A nanobody against a MarR family transcriptional regulator

The target is a DNA-binding transcriptional regulator of the MarR family, from Pseudomonadota. Its site is mostly helical, with a few loop residues, and mixes hydrophobic side chains with charged and polar ones.

Target sequence: MTSTSTFPTVLRELLRTHQAFLAYAATHVHTLDLTLPQYDIIITLGDTPGMTFKKLGEKTLITKGTLTGVISRLEDKGLVQRVASETDGRSQIVRLTATGEALYERTFPEHLVFINRIFNDYSPEDVENLESALLRLHETVTTLRSNGSGKLADETDE

The binder is a 119-residue nanobody that starts as: QVQLVESGGGLVQAGGTLKLSCAASGSIKRLNFLAWYRQAPGKQRELVASIINDDVTSYADSVKGRFTISKDNAENTLYLRMNSLKPEDTAVYYCKALRFGYGDIDSYWGQGTQVTVSS

Folding the sequences together gives this model.
Amino acid sequence: MTSTSTFPTVLRELLRTHQAFLAYAATHVHTLDLTLPQYDIIITLGDTPGMTFKKLGEKTLITKGTLTGVISRLEDKGLVQRVASETDGRSQIVRLTATGEALYERTFPEHLVFINRIFNDYSPEDVENLESALLRLHETVTTLRSNGSGKLADETDE
Amino acid sequence: QVQLVESGGGLVQAGGTLKLSCAASGSIKRLNFLAWYRQAPGKQRELVASIINDDVTSYADSVKGRFTISKDNAENTLYLRMNSLKPEDTAVYYCKALRFGYGDIDSYWGQGTQVTVSS
Repeated sequence: MTSTSTFPTVLRELLRTHQAFLAYAATHVHTLDLTLPQYDIIITLGDTPGMTFKKLGEKTLITKGTLTGVISRLEDKGLVQRVASETDGRSQIVRLTATGEALYERTFPEHLVFINRIFNDYSPEDVENLESALLRLHETVTTLRSNGSGKLADETDE
Repeated sequence: QVQLVESGGGLVQAGGTLKLSCAASGSIKRLNFLAWYRQAPGKQRELVASIINDDVTSYADSVKGRFTISKDNAENTLYLRMNSLKPEDTAVYYCKALRFGYGDIDSYWGQGTQVTVSS
């Protein structure tokens, strides 16, 4: 294999690391009798006046097609409610109930501590280097997606 | 969305005290990780102190016992009180804030404030 056919093995490690991270995060969330998508909605809504379904879809891991089902299950648990929008009485927002807000306030600080344990043995420099590499990759991917074909507007066609 | 503006830097003699402020343009209650970083000339930016959810603080070993991080949700301001300053503390100090979420993480940096400690 030469430079023209090099497949970056970093993509394998990125995908594996993402899966491992979500599995680790889920272990704390499961002790609360919640799934990670359910908890993601709770922490996204915590200490807010609520959001539309569109905004929630933009801010969470949950795909648009499954968001309604996850919200319905949280409603069944008494943790969220749908209310009429104050700016448009026909649209609805989702917000935490008093019970949902209490759950958020009780659990989220401990959840952040639980997540942060991943980096206990990392130096500050190790964390910064990792973050910089991931940011660079993310910017490259998002730029290519936005351009649709990988072409940039300032390229010349000489 | 949220803009962070540091102030309170300046020139101070070794052994002196400074209090840095980081004012936010919006509520910092929702921002669950707040931190001070510093960057000395020719060095990488380093974490100095952090606070998670108003109560879990962490400090770099080089500043433990001398620096104190705190926040005021009503004033939307993060603070760093720096005592017993040393010439090695000379750097540009930056505040950082983020709100953790699994989909989109909002992360914000200030522009920095210079701290110079003369010997």

Numbering is sequential along each chain and follows no antibody scheme. All structures and changes in binding here are computed, not measured. Each round applies substitutions to the parent, the best design so far.

At the start, binder Lys29 and Arg30 in CDR1 meet target Asp47, while CDR2 lies against target Pro109 and Leu112. CDR3 makes the broadest contact, with its Tyr102 among target Phe21, Ala25, Leu36, Asp40, Ile43, Leu61 and His111.

Round 1 combines p.Lys29Ser, p.Arg30Ser and p.Tyr102Gly. For the modelled complex, this is a strongly affinity-reducing change. Serine cannot keep the salt bridge from binder Lys29 to target Asp47, and glycine removes the Tyr102 ring along with its hydrogen bond to target His111. No reliable pose emerges, and the loss cannot be assigned to any one substitution.

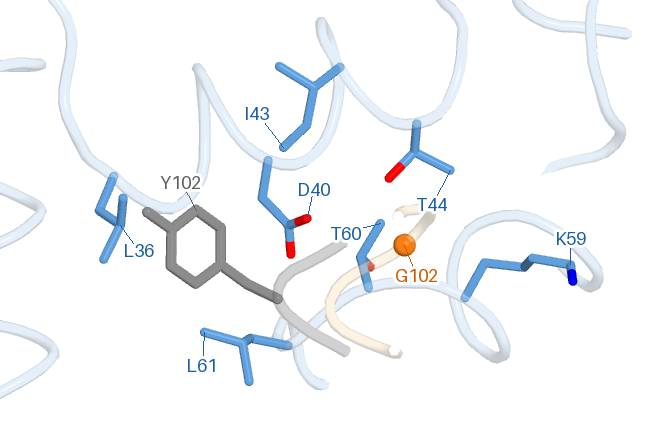
The p.Tyr102Gly substitution, laid onto the parent's pose near target Leu36, Asp40, Ile43 and Leu61, with the old side chain gray, the new residue orange and target residues blue. These views use one predicted model apiece and draw its polar contacts as dashes; the text follows the consensus of the predictions, so the two can differ.

Round 2 tries p.Asn32Tyr, p.Ile52Trp and p.Phe100Val. In summary, the prediction is a large setback. In the parent all three positions touch target Leu112, and binder Asn32 and Phe100 also meet target Phe108. Enlarging two side chains while shrinking the third may spoil their shared fit, but the variant cannot be placed well enough to tell.

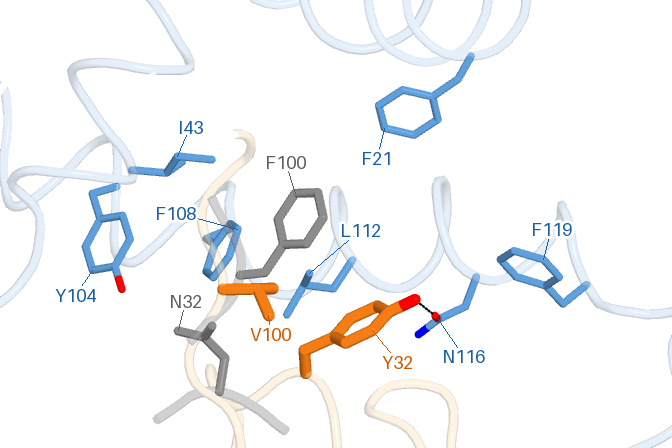
Binder p.Phe100Val and p.Asn32Tyr near target Ile43, Phe108 and Leu112.

Round 3 makes p.Asn32Asp, p.Ile52Ala and p.Asp104Asn. The variant is predicted to bind about equally well, and the parent stays. Binder positions 32 and 52 lose steady contact with the target, which suggests that their packing contributes little. Binder Asn104 keeps the backbone hydrogen bond to target Lys59, a bond that needs no particular side chain.

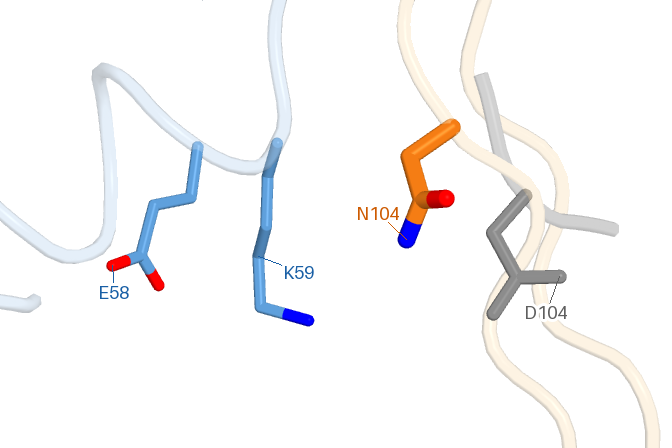
Binder p.Asp104Asn beside target Glu58 and Lys59.

Round 4 tests p.Tyr102Ile alone. The predicted consequence is greatly weakened binding. Isoleucine is hydrophobic, but it is shorter than tyrosine, branches near the backbone and has no hydroxyl to offer target His111. The variant has no dependable pose, so hydrophobic character alone seems insufficient for this pocket.

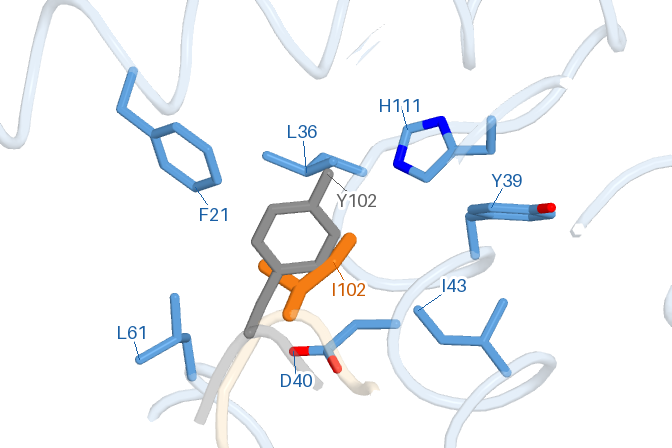
Binder p.Tyr102Ile among target Phe21, Leu36, Ile43 and His111.

Round 5 pairs p.Asn53Ile with p.Gly101Lys. For the modelled complex, this is an affinity-enhancing change, and the variant becomes the parent. The pose shifts. Binder Asn53 lay against target Pro109, whereas Ile53 meets target Leu112, Val113 and Asn116, a largely nonpolar patch that plausibly suits it. Binder Lys101 reaches target Thr44, where glycine only grazed the surface nearby, although it sits near the like charge of target Lys59. Binder Arg30 also gains a salt bridge to target Asp47. Either substitution could be responsible.

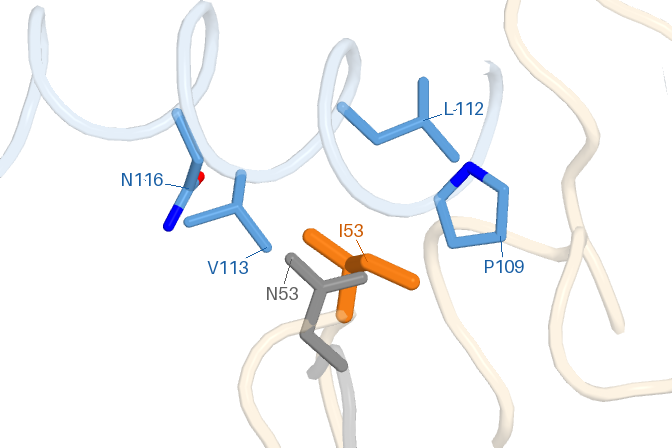
Binder p.Asn53Ile near target Pro109, Leu112, Val113 and Asn116, with the old binder laid onto the new pose.

Round 6 introduces p.Ile52Leu and p.Ile53Phe. The computed result is a setback. Binder Phe53 touches the same target residues as isoleucine, Leu52 makes no lasting contact, and neighbouring Asp54 comes away from target Val113. The larger ring may fit this patch less comfortably, though its effect is not isolated.

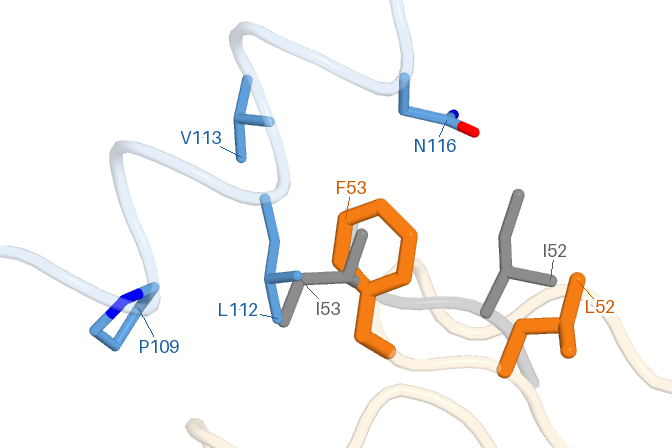
Binder p.Ile53Phe and p.Ile52Leu near target Leu112, Val113 and Asn116.

Round 7 tests p.Arg30His. The variant is expected to bind about as well as the parent, which is retained. Binder Arg30 forms a salt bridge with target Asp47, while histidine hydrogen-bonds to target Asp47, Tyr104 and Glu105 and still lies against Phe108 and Pro109. This looks like an even trade of polar interactions.

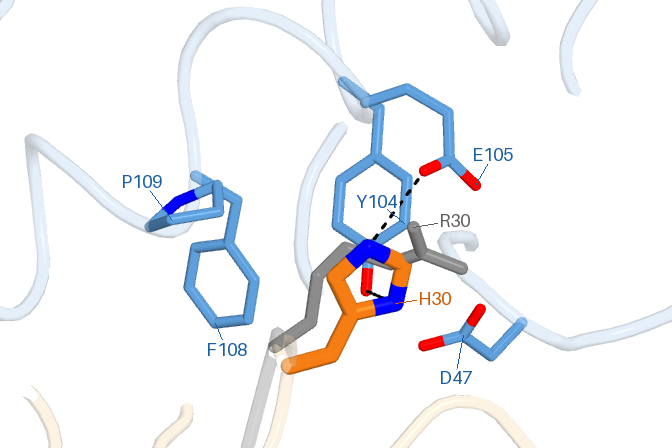
Binder p.Arg30His among target Asp47, Tyr104, Glu105 and Phe108.

Round 8 combines p.Lys29Tyr, p.Arg30Met and p.Arg99Gln. The predicted consequence is weakened binding. Binder Tyr29 rests on target Pro109, and binder Met30 keeps arginine's packing but loses the salt bridge to target Asp47. Binder Gln99 still bonds to target Tyr104 but no longer to the backbone of target Ile43 and Gly46. The lost polar contacts may outweigh those gained elsewhere.

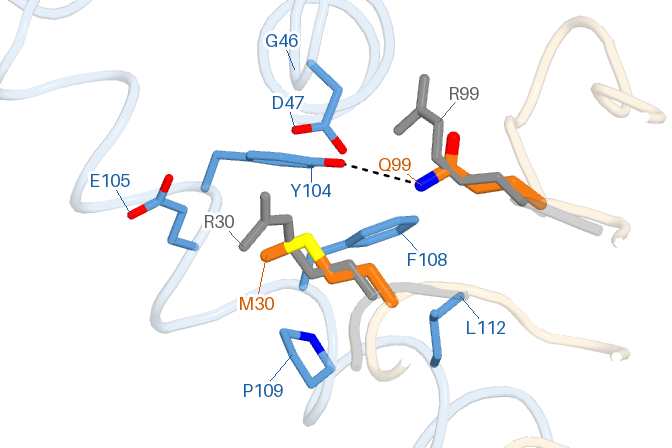
Binder p.Arg30Met and p.Arg99Gln near target Gly46, Asp47, Tyr104 and Phe108.

Round 9 applies p.Tyr102Ile to the current parent. In the modelled complex, it is a strongly affinity-reducing change. Binder Tyr102 still occupies its pocket and bonds to target His111 in this parent, and with isoleucine the nanobody again has no trustworthy placement. The dependence on tyrosine appears to survive the shift in pose.

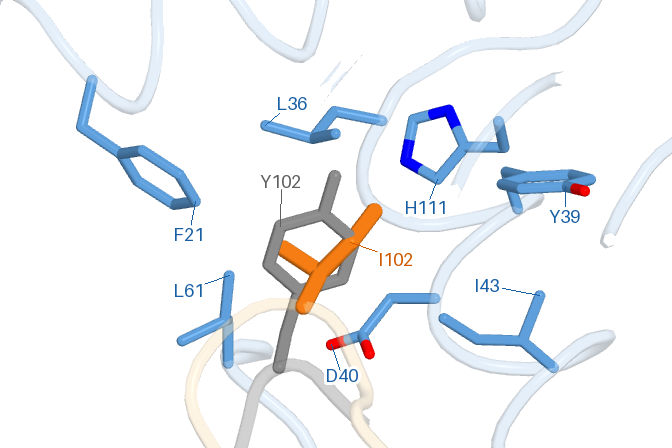
Binder p.Tyr102Ile with target Leu36, Tyr39, Asp40, Leu61 and His111.

Round 10 makes p.Lys29Asn, p.Arg30His and p.Asp106Glu. In summary, the prediction is an improvement, and all three carry forward. Binder Asn29 settles against target Pro109, which lysine only brushed, and binder His30 repeats its hydrogen bonds from round 7. Binder Glu106, one carbon longer than the unengaged aspartate, forms a salt bridge with target Lys59 as binder Asp104 gives one up. Since His30 alone was neutral, the gain probably involves the other substitutions or the combination.

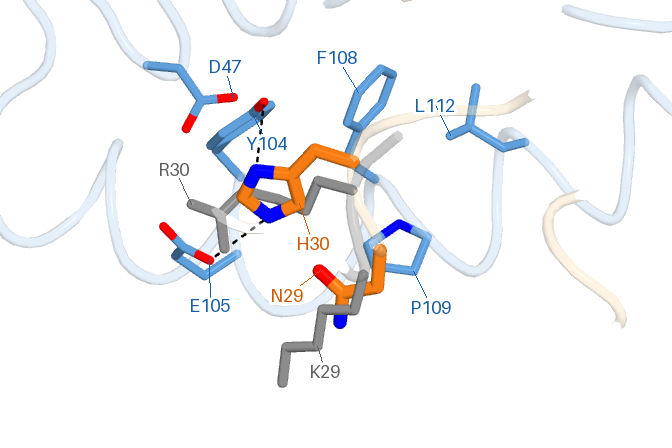
Binder p.Arg30His and p.Lys29Asn near target Asp47, Tyr104, Glu105 and Pro109.

Round 11 tries p.Asp54Ser, p.Tyr102Arg and p.Gly103Ser. The variant is predicted to bind far worse. In the parent, binder Asp54 touches target Val113 and binder Gly103 skims target Lys59, Thr60 and Leu61. No credible pose shows what replaces these contacts. A charged arginine in the mostly nonpolar tyrosine pocket is a likely cause, though it is not tested alone.

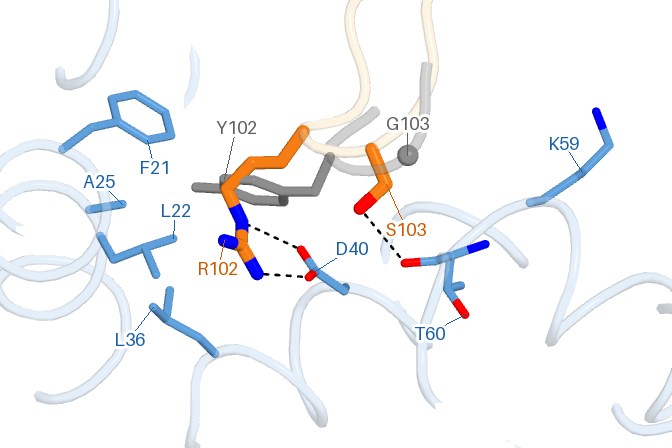
Binder p.Tyr102Arg and p.Gly103Ser near target Phe21, Leu36, Asp40 and Lys59.

Round 12 tests p.Arg99Asn. The computed consequence is greatly weakened binding. Binder Arg99 bonds to the backbone of target Ile43 and Gly46, pairs with target Asp47 and bonds to target Tyr104. Asparagine, short and neutral, holds none of these. The pose shifts and binder Asn29 and His30 lose contacts too, suggesting that the arginine helps position CDR1 as well.

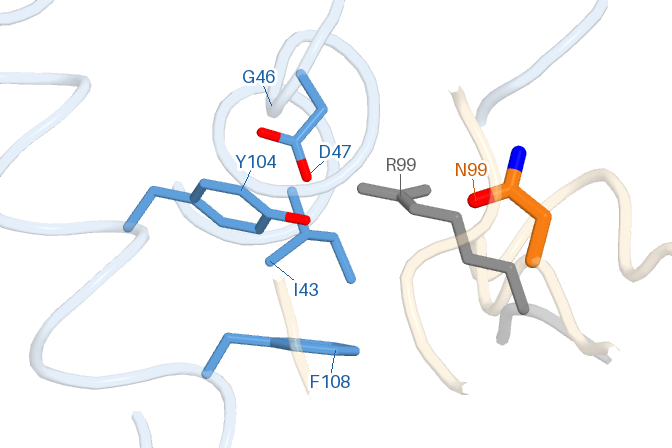
Binder p.Arg99Asn near target Ile43, Gly46, Asp47 and Tyr104.

Round 13 tests p.Gly103Ser alone. For the modelled complex, this is an affinity-enhancing change, and it joins the parent. Where glycine hardly met the target, binder Ser103 hydrogen-bonds to the backbone of target Lys59 and lies against Thr60 and Leu61. A small polar side chain seems to fill unused space. The same substitution was present in round 11, showing how a combination can hide a useful change.

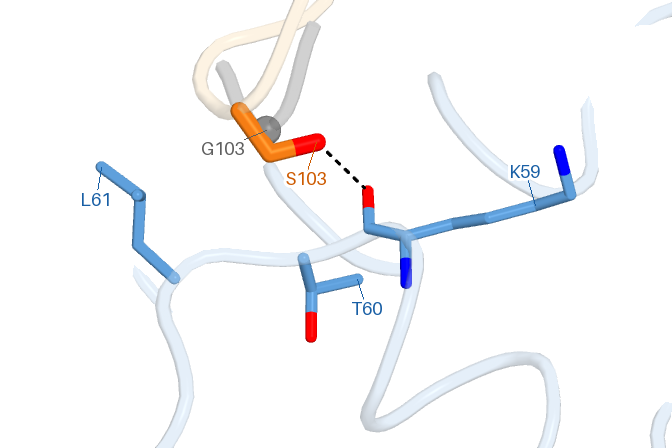
Binder p.Gly103Ser beside target Lys59, Thr60 and Leu61.

Round 14 combines p.Asn29Leu, p.Leu31Val and p.Lys101Pro. The predicted result is a large setback. In the parent these positions meet target Pro109, Leu112 (faintly) and Thr44, respectively, while the variant's placement is uncertain. Proline restricts the backbone and might distort CDR3 just before Tyr102, but the CDR1 substitutions could also contribute.

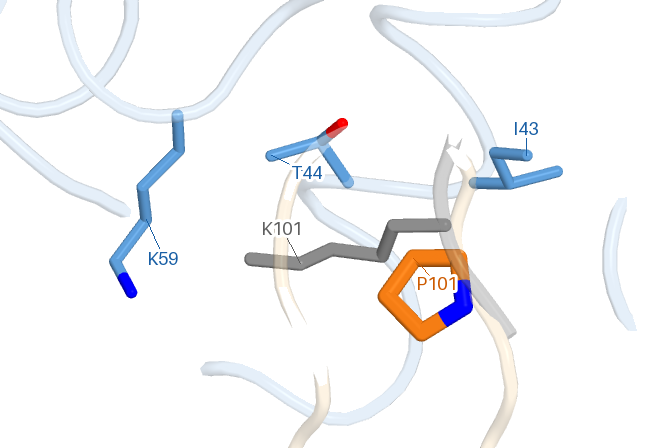
Binder p.Lys101Pro near target Ile43, Thr44 and Lys59.

Round 15 tests p.Tyr102Phe. The variant is expected to bind far worse. The ring stays in the pocket with all its former neighbours, and also lies against target Tyr39 and His111. What disappears is the hydroxyl and its hydrogen bond to target His111. As the hydroxyl is the only chemical difference, that bond is probably a major part of tyrosine's contribution.

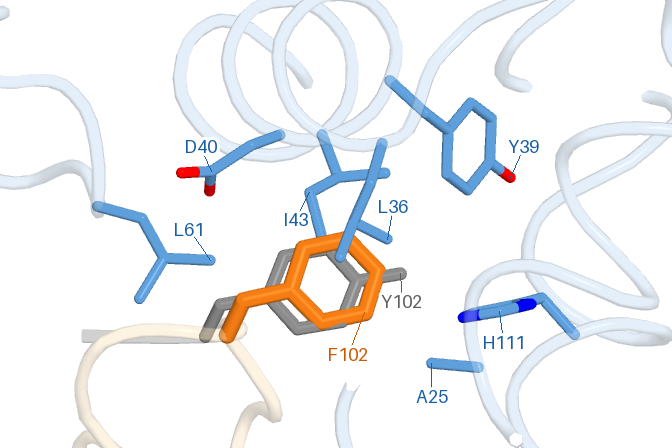
Binder p.Tyr102Phe among target Leu36, Tyr39, Ile43 and His111.

Round 16 introduces p.Arg99Leu, p.Tyr102Arg and p.Glu106Tyr. The predicted consequence is severely weakened binding. Leucine cannot make the polar bonds of binder Arg99, arginine brings charge to the tyrosine pocket, and binder Tyr106 cannot form a salt bridge with target Lys59. Without a reliable pose, these explanations rest on the parent's contacts.

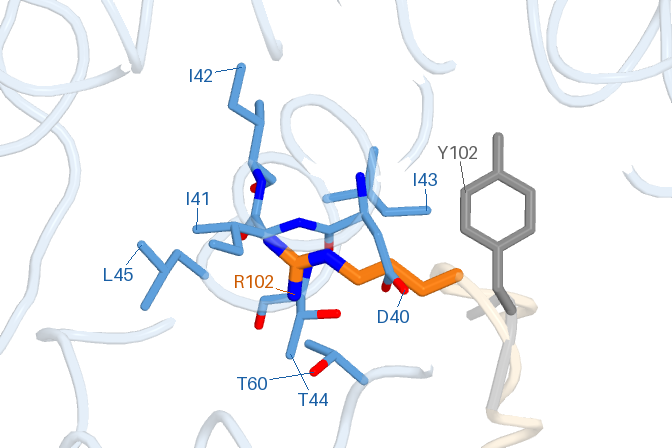
Binder p.Tyr102Arg, laid onto the parent's pose near target Asp40, Ile43, Thr44 and Thr60.

Round 17 pairs p.Ile52Ser with p.Ile53Trp. In the modelled complex, this is a strongly affinity-reducing change. Binder Trp53 keeps contact with target Val113 but loses Leu112, and binder Ser52 gives up a marginal contact with target Asn116. As in round 6, an aromatic side chain may be too bulky here, but position 52 changes in both rounds, so the cause remains open.

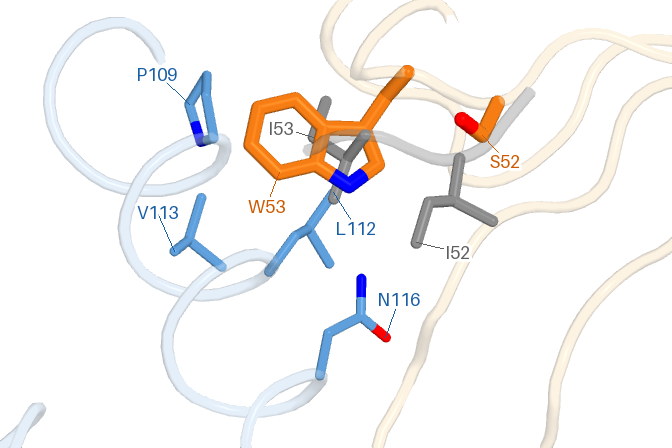
Binder p.Ile53Trp and p.Ile52Ser near target Pro109, Leu112, Val113 and Asn116.

Round 18 makes p.Ser27Pro, p.Asn29Gln and p.Phe100Tyr. In summary, the prediction is a large setback. Binder Phe100 lies among target Phe21, Ile43 and Leu112, whereas tyrosine keeps only Leu112, perhaps because its hydroxyl is poorly suited to that nonpolar setting. Binder Gln29 loosens the contact with target Pro109, and binder Pro27 just grazes target Asp47, so an altered CDR1 may share the cost.

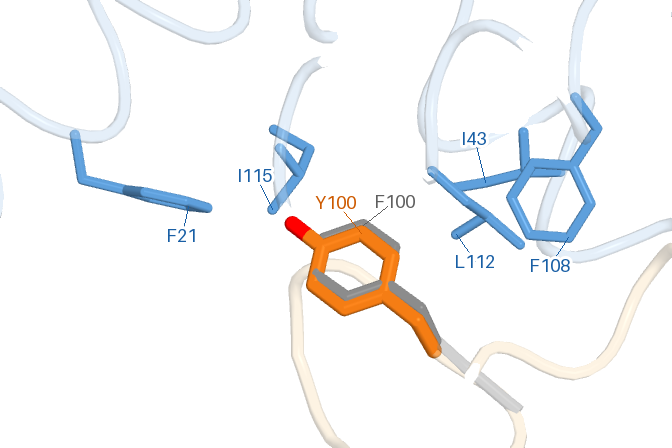
Binder p.Phe100Tyr among target Phe21, Ile43, Phe108 and Leu112.

The best design overall comes from round 13 and is predicted to bind far better than the start. It carries p.Lys29Asn, p.Arg30His, p.Asn53Ile, p.Gly101Lys, p.Gly103Ser and p.Asp106Glu.

Final sequence: QVQLVESGGGLVQAGGTLKLSCAASGSINHLNFLAWYRQAPGKQRELVASIIIDDVTSYADSVKGRFTISKDNAENTLYLRMNSLKPEDTAVYYCKALRFKYSDIESYWGQGTQVTVSS

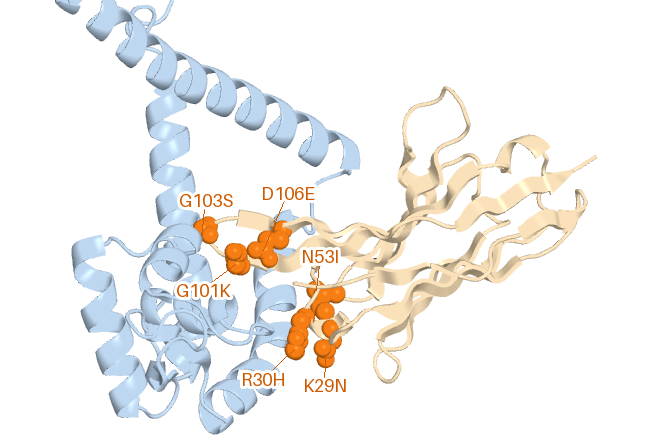
The whole final complex, with the target pale blue, the binder pale orange and the side chains that differ from the start as orange spheres.

The predictions favor an interface carried by CDR3. Binder position 102 calls for tyrosine, with its ring in the mostly hydrophobic pocket and its hydroxyl at target His111. Position 99 calls for the reach and charge of arginine, engaging target Asp47, Tyr104 and the nearby backbone. A small hydrogen-bonding serine is preferred to glycine at binder position 103. Single substitutions support each of these choices, and also show that histidine and arginine serve about equally at binder position 30.

With less certainty, because the evidence comes from combinations, the predictions favor a binder with nonpolar Phe100, aliphatic Ile53 against target Leu112 and Val113, and acidic Glu106 within reach of target Lys59, alongside binder Asn29 and Lys101. They argue most clearly against replacing binder Tyr102, even with phenylalanine, or trading Arg99 for a shorter, neutral residue. More tentatively, they argue against aromatic bulk at binder position 53, a hydroxyl on the ring at 100 and proline at 101.